# Fitting a minibinder to a hydrogenase maturation protease

A glutamate sits near the start of a helix on the target, a hydrogenase maturation protease from Methanomicrobiales, beside a patch of leucine, histidine and phenylalanine. A 92-residue minibinder meets this site with its first and third helices. All structures and binding outcomes here come from computation, not experiment.

Target: MKMLLGIGNTLRRDDGAGNYIAHRMKETDWTAVDCGTVPENFTSVVRRNHPALLVFVDASRMGLSPGEFRRVGKEEIEDVSIGTHSLPLSHLIDFLADAAEEILFIGIEPEIVADGEGLSESVVEGAERLIEMLKKERVFDIEQLSLTRR

Starting binder: HLSRKEQIIYERYATLFFYYAVDYAGIDDLDDDNYEKDFEELEDLIENHDELYDEFLKFLEKYGVKMTKEELKELAYEVIEEAKEEKKKQKQ

Computed backbone of the complex, before any changes:
Amino acid sequence: MKMLLGIGNTLRRDDGAGNYIAHRMKETDWTAVDCGTVPENFTSVVRRNHPALLVFVDASRMGLSPGEFRRVGKEEIEDVSIGTHSLPLSHLIDFLADAAEEILFIGIEPEIVADGEGLSESVVEGAERLIEMLKKERVFDIEQLSLTRR
Amino acid sequence: HLSRKEQIIYERYATLFFYYAVDYAGIDDLDDDNYEKDFEELEDLIENHDELYDEFLKFLEKYGVKMTKEELKELAYEVIEEAKEEKKKQKQ
């Protein structure tokens, strides 16, 4: 079974991208959960479902064009995080390592992170492209983020 | 003294521990009409079941989170009380 946890804050414009994607994925054969800003509240749900594939989705500043998305390695998630006061998601993933057969994190680049509701057009378009890849089970075709130092 | 940031982080680890305890107890749904009994079972686990702490404290130690068992227990009770208050508000 496939499970998706969308993380974000719908009151901060494009920081609601994960929430948007989770809601859209509820129309599919995925078990999708809108976690808001507290994914740690849903660890028992993950353990009960014991998914073959667990995907986290969050807005991430990766230095890409808005709406672009990448798979992000566990050790790099905090480097691209836009949240404050969050439990480090890499720690949550380690805590869940035995609860799922495969765990992935997908970051989506925001255009606007500011007070307000609603995603920018570029992020909606990117989110819809990601949703189509998830529905077609092409998650491993998503490009891995490569952080260049210099 | 813990900074405000440190307090918030510790509270989130206590929340993670709370849901770890929910899974340990085999509780499928905290939202049902029996939630008060479920919270009593969680309180008993947190107070009396040392094995629950052993695994979670090893996890915290791995990441350099220096919460004592006593601090974790105290914050876990706070999480439980907040969750109880949220359930009371949701009863309409």

Each mutant alters the incumbent, the best binder so far.

## 1. Position 12

Binder Arg12, in helix 1, salt-bridges target Glu40, hydrogen-bonds to the Thr37 backbone and touches Ser86 and Leu87. What does lysine in its place do?

Result: Predicted binding is about the same, and the incumbent stays. Lysine keeps the salt bridge and the Leu87 contact, which may suffice.

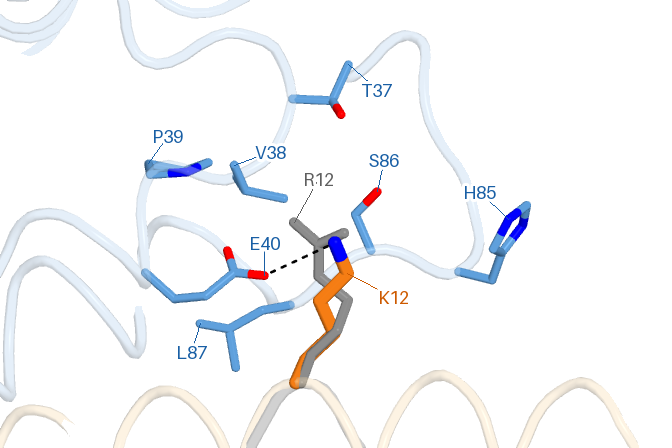
Lysine (orange) in place of Arg12 (gray), with target residues including Thr37, Glu40 and Leu87 in blue. Dashes in these pictures mark polar contacts in a single prediction; the text follows the consensus of the predictions, so the two can differ.

## 2. Positions 12 and 16

Binder Leu16, a turn beyond Arg12, rests against target Glu40, Thr43 and Phe95. What about asparagine in place of Arg12 and phenylalanine in place of Leu16?

Result: The pair is predicted to impair binding. No reliable bound structure emerges, so a lost salt bridge or crowding are only guesses.

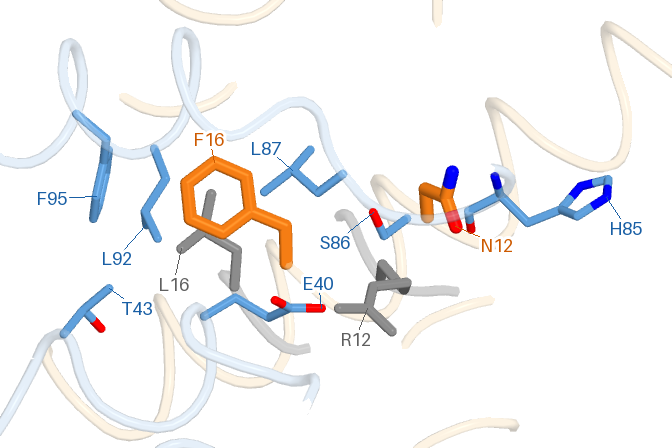
Asparagine and phenylalanine in place of Arg12 and Leu16, near target Glu40, Leu87 and Phe95.

## 3. Positions 13 and 62

Binder Tyr13 touches target Leu87 and hydrogen-bonds to His91; Lys62, in binder helix 3, salt-bridges target Asp94. How do tryptophan in place of Tyr13 and tyrosine in place of Lys62 fare?

Result: They are predicted to impair binding. The binder cannot be placed with confidence; losing either polar contact might contribute.

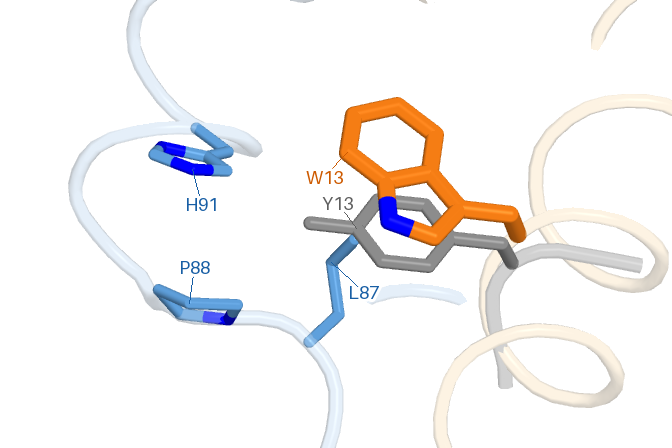
Tryptophan in place of Tyr13, near target Leu87, Pro88 and His91.

## 4. Positions 11 and 23

In binder helix 1, Glu11 has no lasting target contact, while Asp23 touches target Arg47. What follows from lysine in place of Glu11 and tyrosine in place of Asp23?

Result: This mutant is predicted to improve binding greatly and becomes the incumbent. Tyr23 lies against target Ser44 and Arg47, while Lys11 stays unengaged. Binder Ile9 and Val22 gain contacts, and binder Phe59 leaves target His91. The broad ring plausibly covers more surface, though the mutations' effects are not separated.

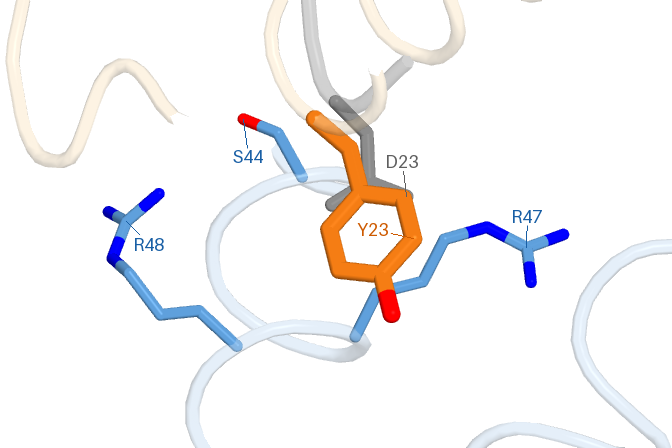
Tyrosine in place of Asp23, near target Ser44, Arg47 and Arg48.

## 5. Positions 5 and 23

Binder Lys5, early in helix 1, has no stable partner; Tyr23 spans target Ser44 and Arg47. What about tyrosine in place of Lys5 and leucine in place of Tyr23?

Result: The combination is predicted to impair binding severely. Tyr5 reaches target His85, but binder Leu23 keeps only Arg47, and binder Val22 also leaves Ser44. Reduced coverage may be partly responsible.

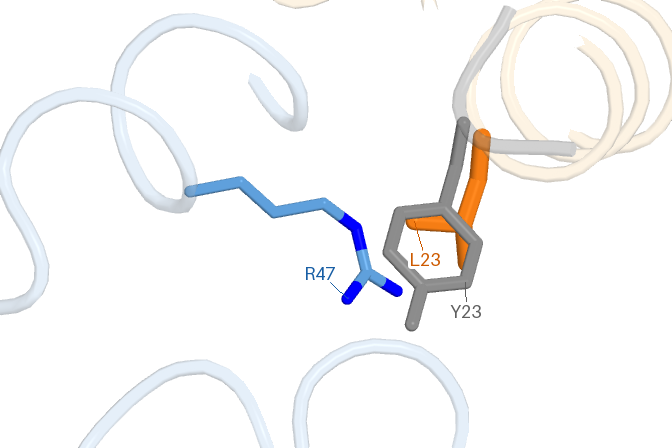
Leucine in place of Tyr23 near target Arg47, with the old binder overlaid on the new pose.

## 6. Positions 15 and 29

Binder Thr15 touches target Glu40 from helix 1; Asp29, in a binder loop, is unengaged. What do isoleucine in place of Thr15 and histidine in place of Asp29 change?

Result: Predicted binding hardly moves, and neither is kept. Ile15 still meets Glu40 and His29 finds no partner, suggesting equivalent packing.

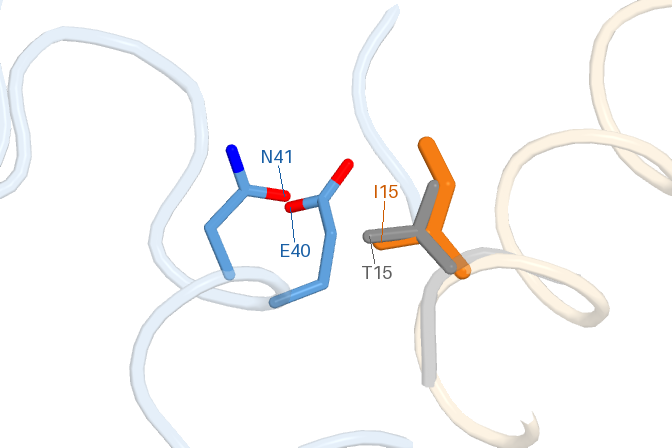
Isoleucine in place of Thr15, near target Glu40 and Asn41.

## 7. Positions 15 and 19

Binder Thr15 meets target Glu40, and Tyr19, a turn later, covers target Asn41 and Ser44. How about tyrosine in place of Thr15 and glutamate in place of Tyr19?

Result: Together they are predicted to impair binding sharply, despite Glu19's new hydrogen bonds to Ser44. Tyr15 meets Asn41 instead of Glu40, and binder Asp28 loses a salt bridge to target Arg48. The bulkier residue 15 may shift the fit.

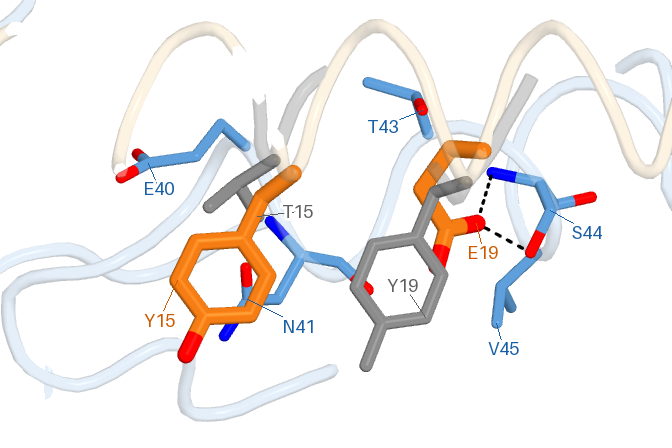
Tyrosine and glutamate in place of Thr15 and Tyr19, near target Glu40, Asn41 and Ser44.

## 8. Positions 16 and 23

Binder Leu16 now touches target Glu40, Leu87 and Phe95, while binder Tyr23 covers Ser44 and Arg47. What happens with lysine in place of Leu16 and glutamine in place of Tyr23?

Result: This is predicted to impair binding heavily, leaving no trustworthy pose. Burying a charge and removing the ring could each be costly.

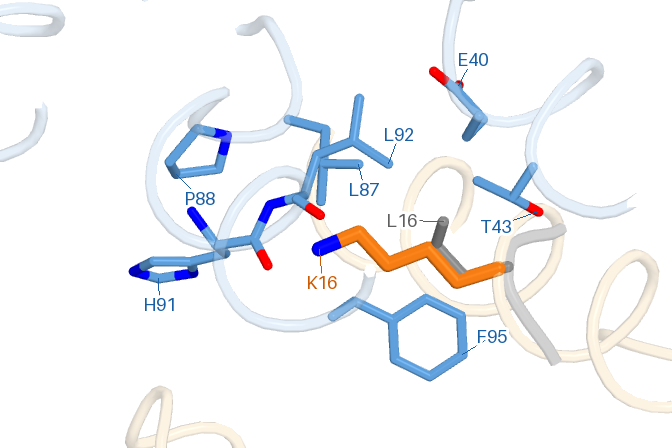
Lysine in place of Leu16, overlaid on the earlier pose, near target Glu40, Leu87 and Phe95.

## 9. Position 63

Binder Tyr63, in helix 3, touches target His91 and hydrogen-bonds to Asp94. What does histidine in its place do?

Result: Histidine is predicted to improve binding and is carried forward. It keeps both contacts, while binder Phe59 regains target His91 and binder Ile9 leaves target Leu87. The smaller ring may let helix 3 settle better.

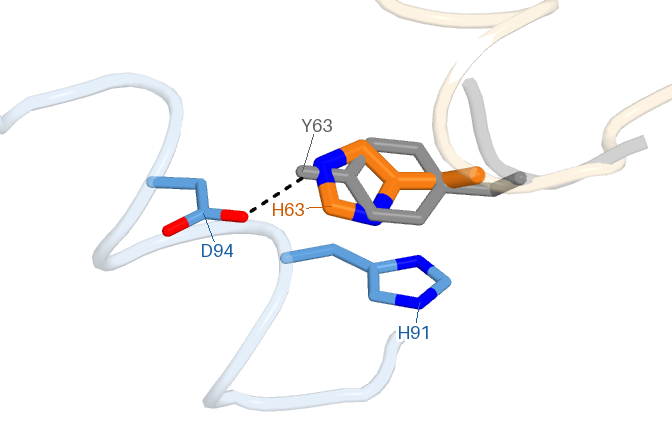
Histidine in place of Tyr63, near target His91 and Asp94.

## 10. Positions 12 and 19

Binder Arg12 now bonds with target Thr37, Glu40 and Ser86; binder Tyr19 covers Asn41 and Ser44. What about tyrosine in place of Arg12 and phenylalanine in place of Tyr19?

Result: The mutant is predicted to impair binding. Phe19 keeps its neighbours, whereas Tyr12 touches target Glu40 and Leu87 without arginine's polar bonds, a plausible cost.

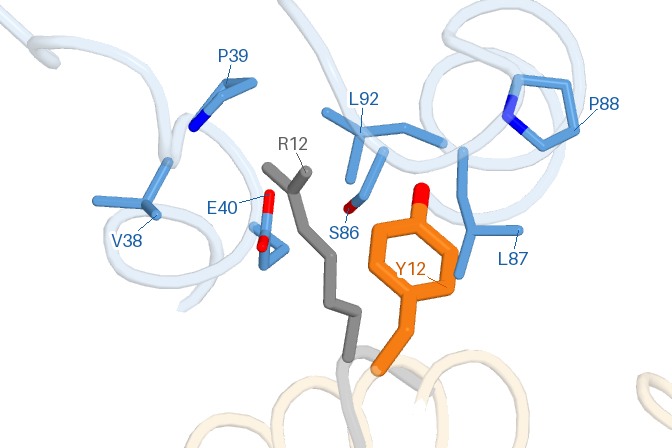
Tyrosine in place of Arg12, near target Glu40, Ser86 and Leu87.

## 11. Positions 12 and 19

Starting from those same contacts, how does lysine in place of both Arg12 and Tyr19 fare?

Result: Two lysines are predicted to impair binding. Lys12 retains the bridge to target Glu40, but binder residues 19 and 23 lose target Ser44. Since Lys12 alone is neutral in an earlier design, suspicion falls on Lys19.

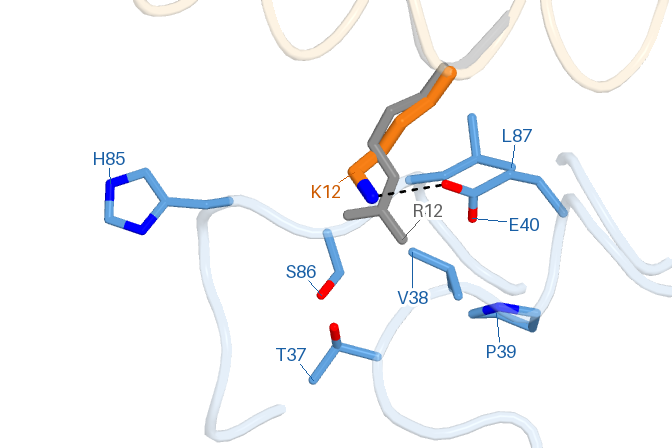
Lysine in place of Arg12, near target Glu40, Ser86 and Leu87.

## 12. Positions 9 and 28

Binder Ile9, in helix 1, currently lacks a steady partner; loop residue Asp28 salt-bridges target Arg48. What follows from leucine in place of Ile9 and glutamate in place of Asp28?

Result: Predicted binding is similar, so the incumbent remains. Leu9 reaches target Leu87, and Glu28 trades the salt bridge for a backbone hydrogen bond. These changes may cancel.

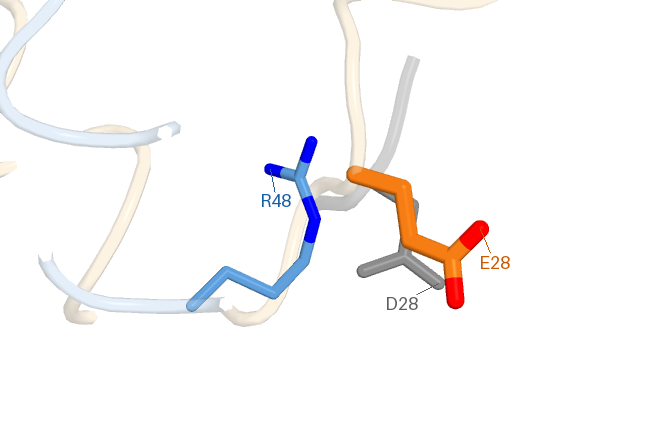
Glutamate in place of Asp28, near target Arg48.

## 13. Position 23

Binder Tyr23 now spans target Ser44, Arg47 and Arg48. What does glutamine in its place do alone?

Result: It is predicted to impair binding greatly. Glutamine hydrogen-bonds to Arg47 but loses the other two neighbours, and binder Asp28's salt bridge disappears. One hydrogen bond apparently cannot replace the ring's packing.

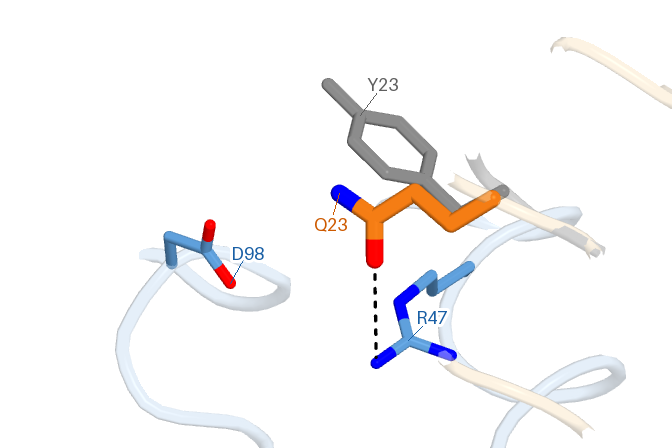
Glutamine in place of Tyr23 near target Arg47 and Asp98, with the old binder overlaid on the new pose.

## 14. Positions 12 and 59

Binder Arg12 bonds with target Thr37, Glu40 and Ser86; Phe59, in binder helix 3, touches target His91 and Phe95. How about isoleucine in place of Arg12 and methionine in place of Phe59?

Result: These mutations are predicted to impair binding severely. Ile12 makes no polar bonds and Met59 loses His91; both losses probably matter.

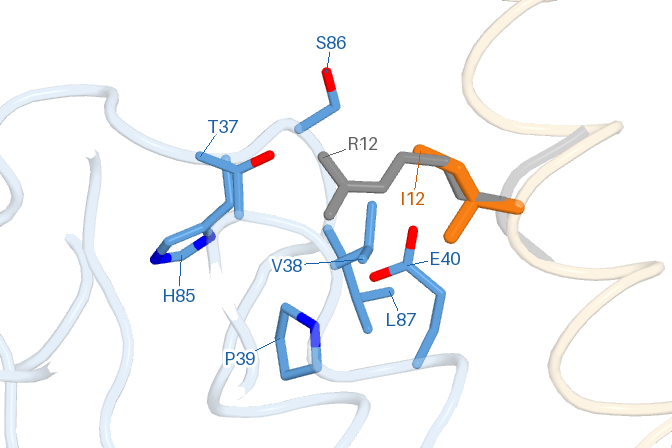
Isoleucine in place of Arg12, near target Thr37, Glu40 and Leu87.

## 15. Positions 20 and 67

Binder Tyr20, in helix 1, touches target Arg47 and Phe95; Met67, in a binder loop, is unengaged. What does leucine in place of each do?

Result: The mutant is predicted to improve binding and becomes the incumbent. Leu20 keeps both neighbours, Leu67 gains none, and binder Tyr23 leaves target Ser44. The contacts do not explain the gain.

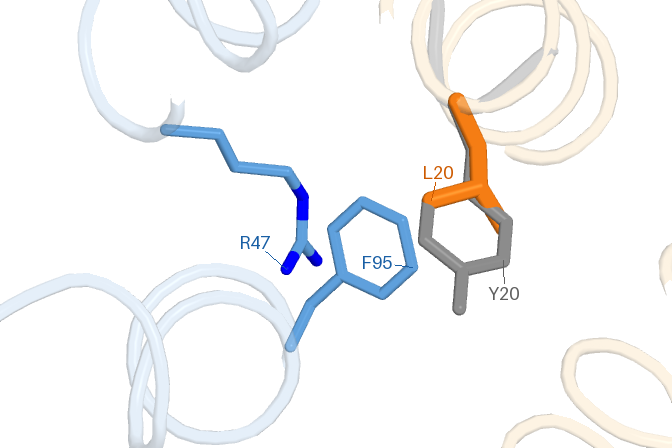
Leucine in place of Tyr20, near target Arg47 and Phe95.

## 16. Positions 19 and 62

Binder Tyr19 covers target Asn41 and Ser44; binder Lys62 salt-bridges Asp94. What happens with glutamate in place of each?

Result: Predicted binding is essentially unchanged, and the incumbent stays. Glu19 adds hydrogen bonds to target Thr43 and Ser44, perhaps offsetting the lost salt bridge.

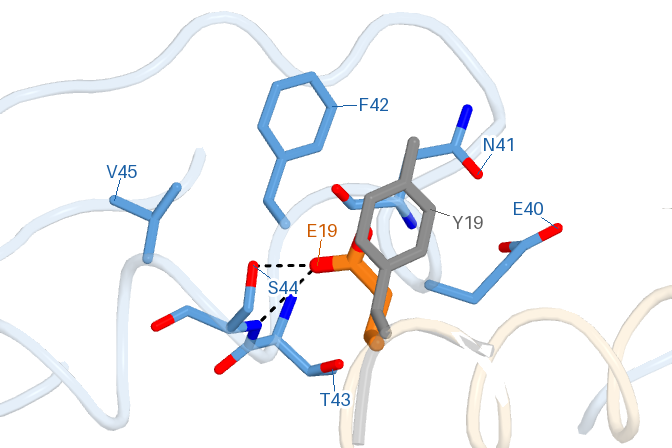
Glutamate in place of Tyr19, near target Asn41, Thr43 and Ser44.

## What does this target want?

The best design is mutant 15, carrying Lys11, Leu20, Tyr23, His63 and Leu67. It is predicted to bind far better than the start, with a confidently modelled interface.

Final binder: HLSRKEQIIYKRYATLFFYLAVYYAGIDDLDDDNYEKDFEELEDLIENHDELYDEFLKFLEKHGVKLTKEELKELAYEVIEEAKEEKKKQKQ

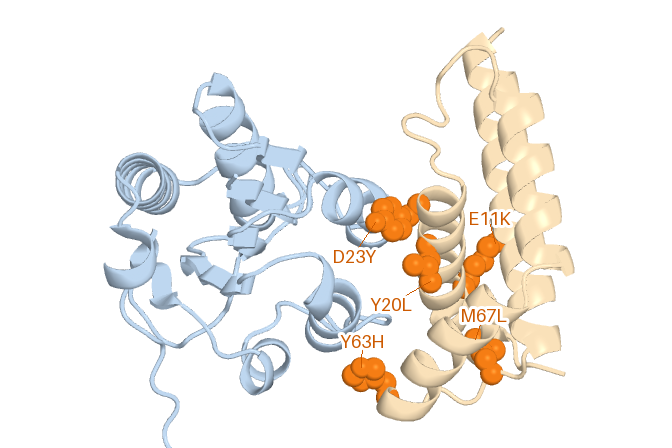
The final complex, with the target pale blue, the binder pale orange and changed side chains as orange spheres.

The predictions favor a positive side chain at binder position 12, facing target Glu40, and a broad ring at 23, against target Arg47. Binder Leu16, Leu20, Phe56 and Phe59 give target Phe95 nonpolar company, while binder Tyr13 and the compact His63 hydrogen-bond to target His91 and Asp94, respectively. Position 15 accepts threonine or isoleucine, and position 19 seems best served by a side chain reaching target Ser44.

The clearest thing to avoid is glutamine at 23. On evidence from paired mutations only, the predictions also disfavor uncharged residues at 12, tyrosine at 15, lysine or phenylalanine at 16, lysine at 19 and leucine at 23.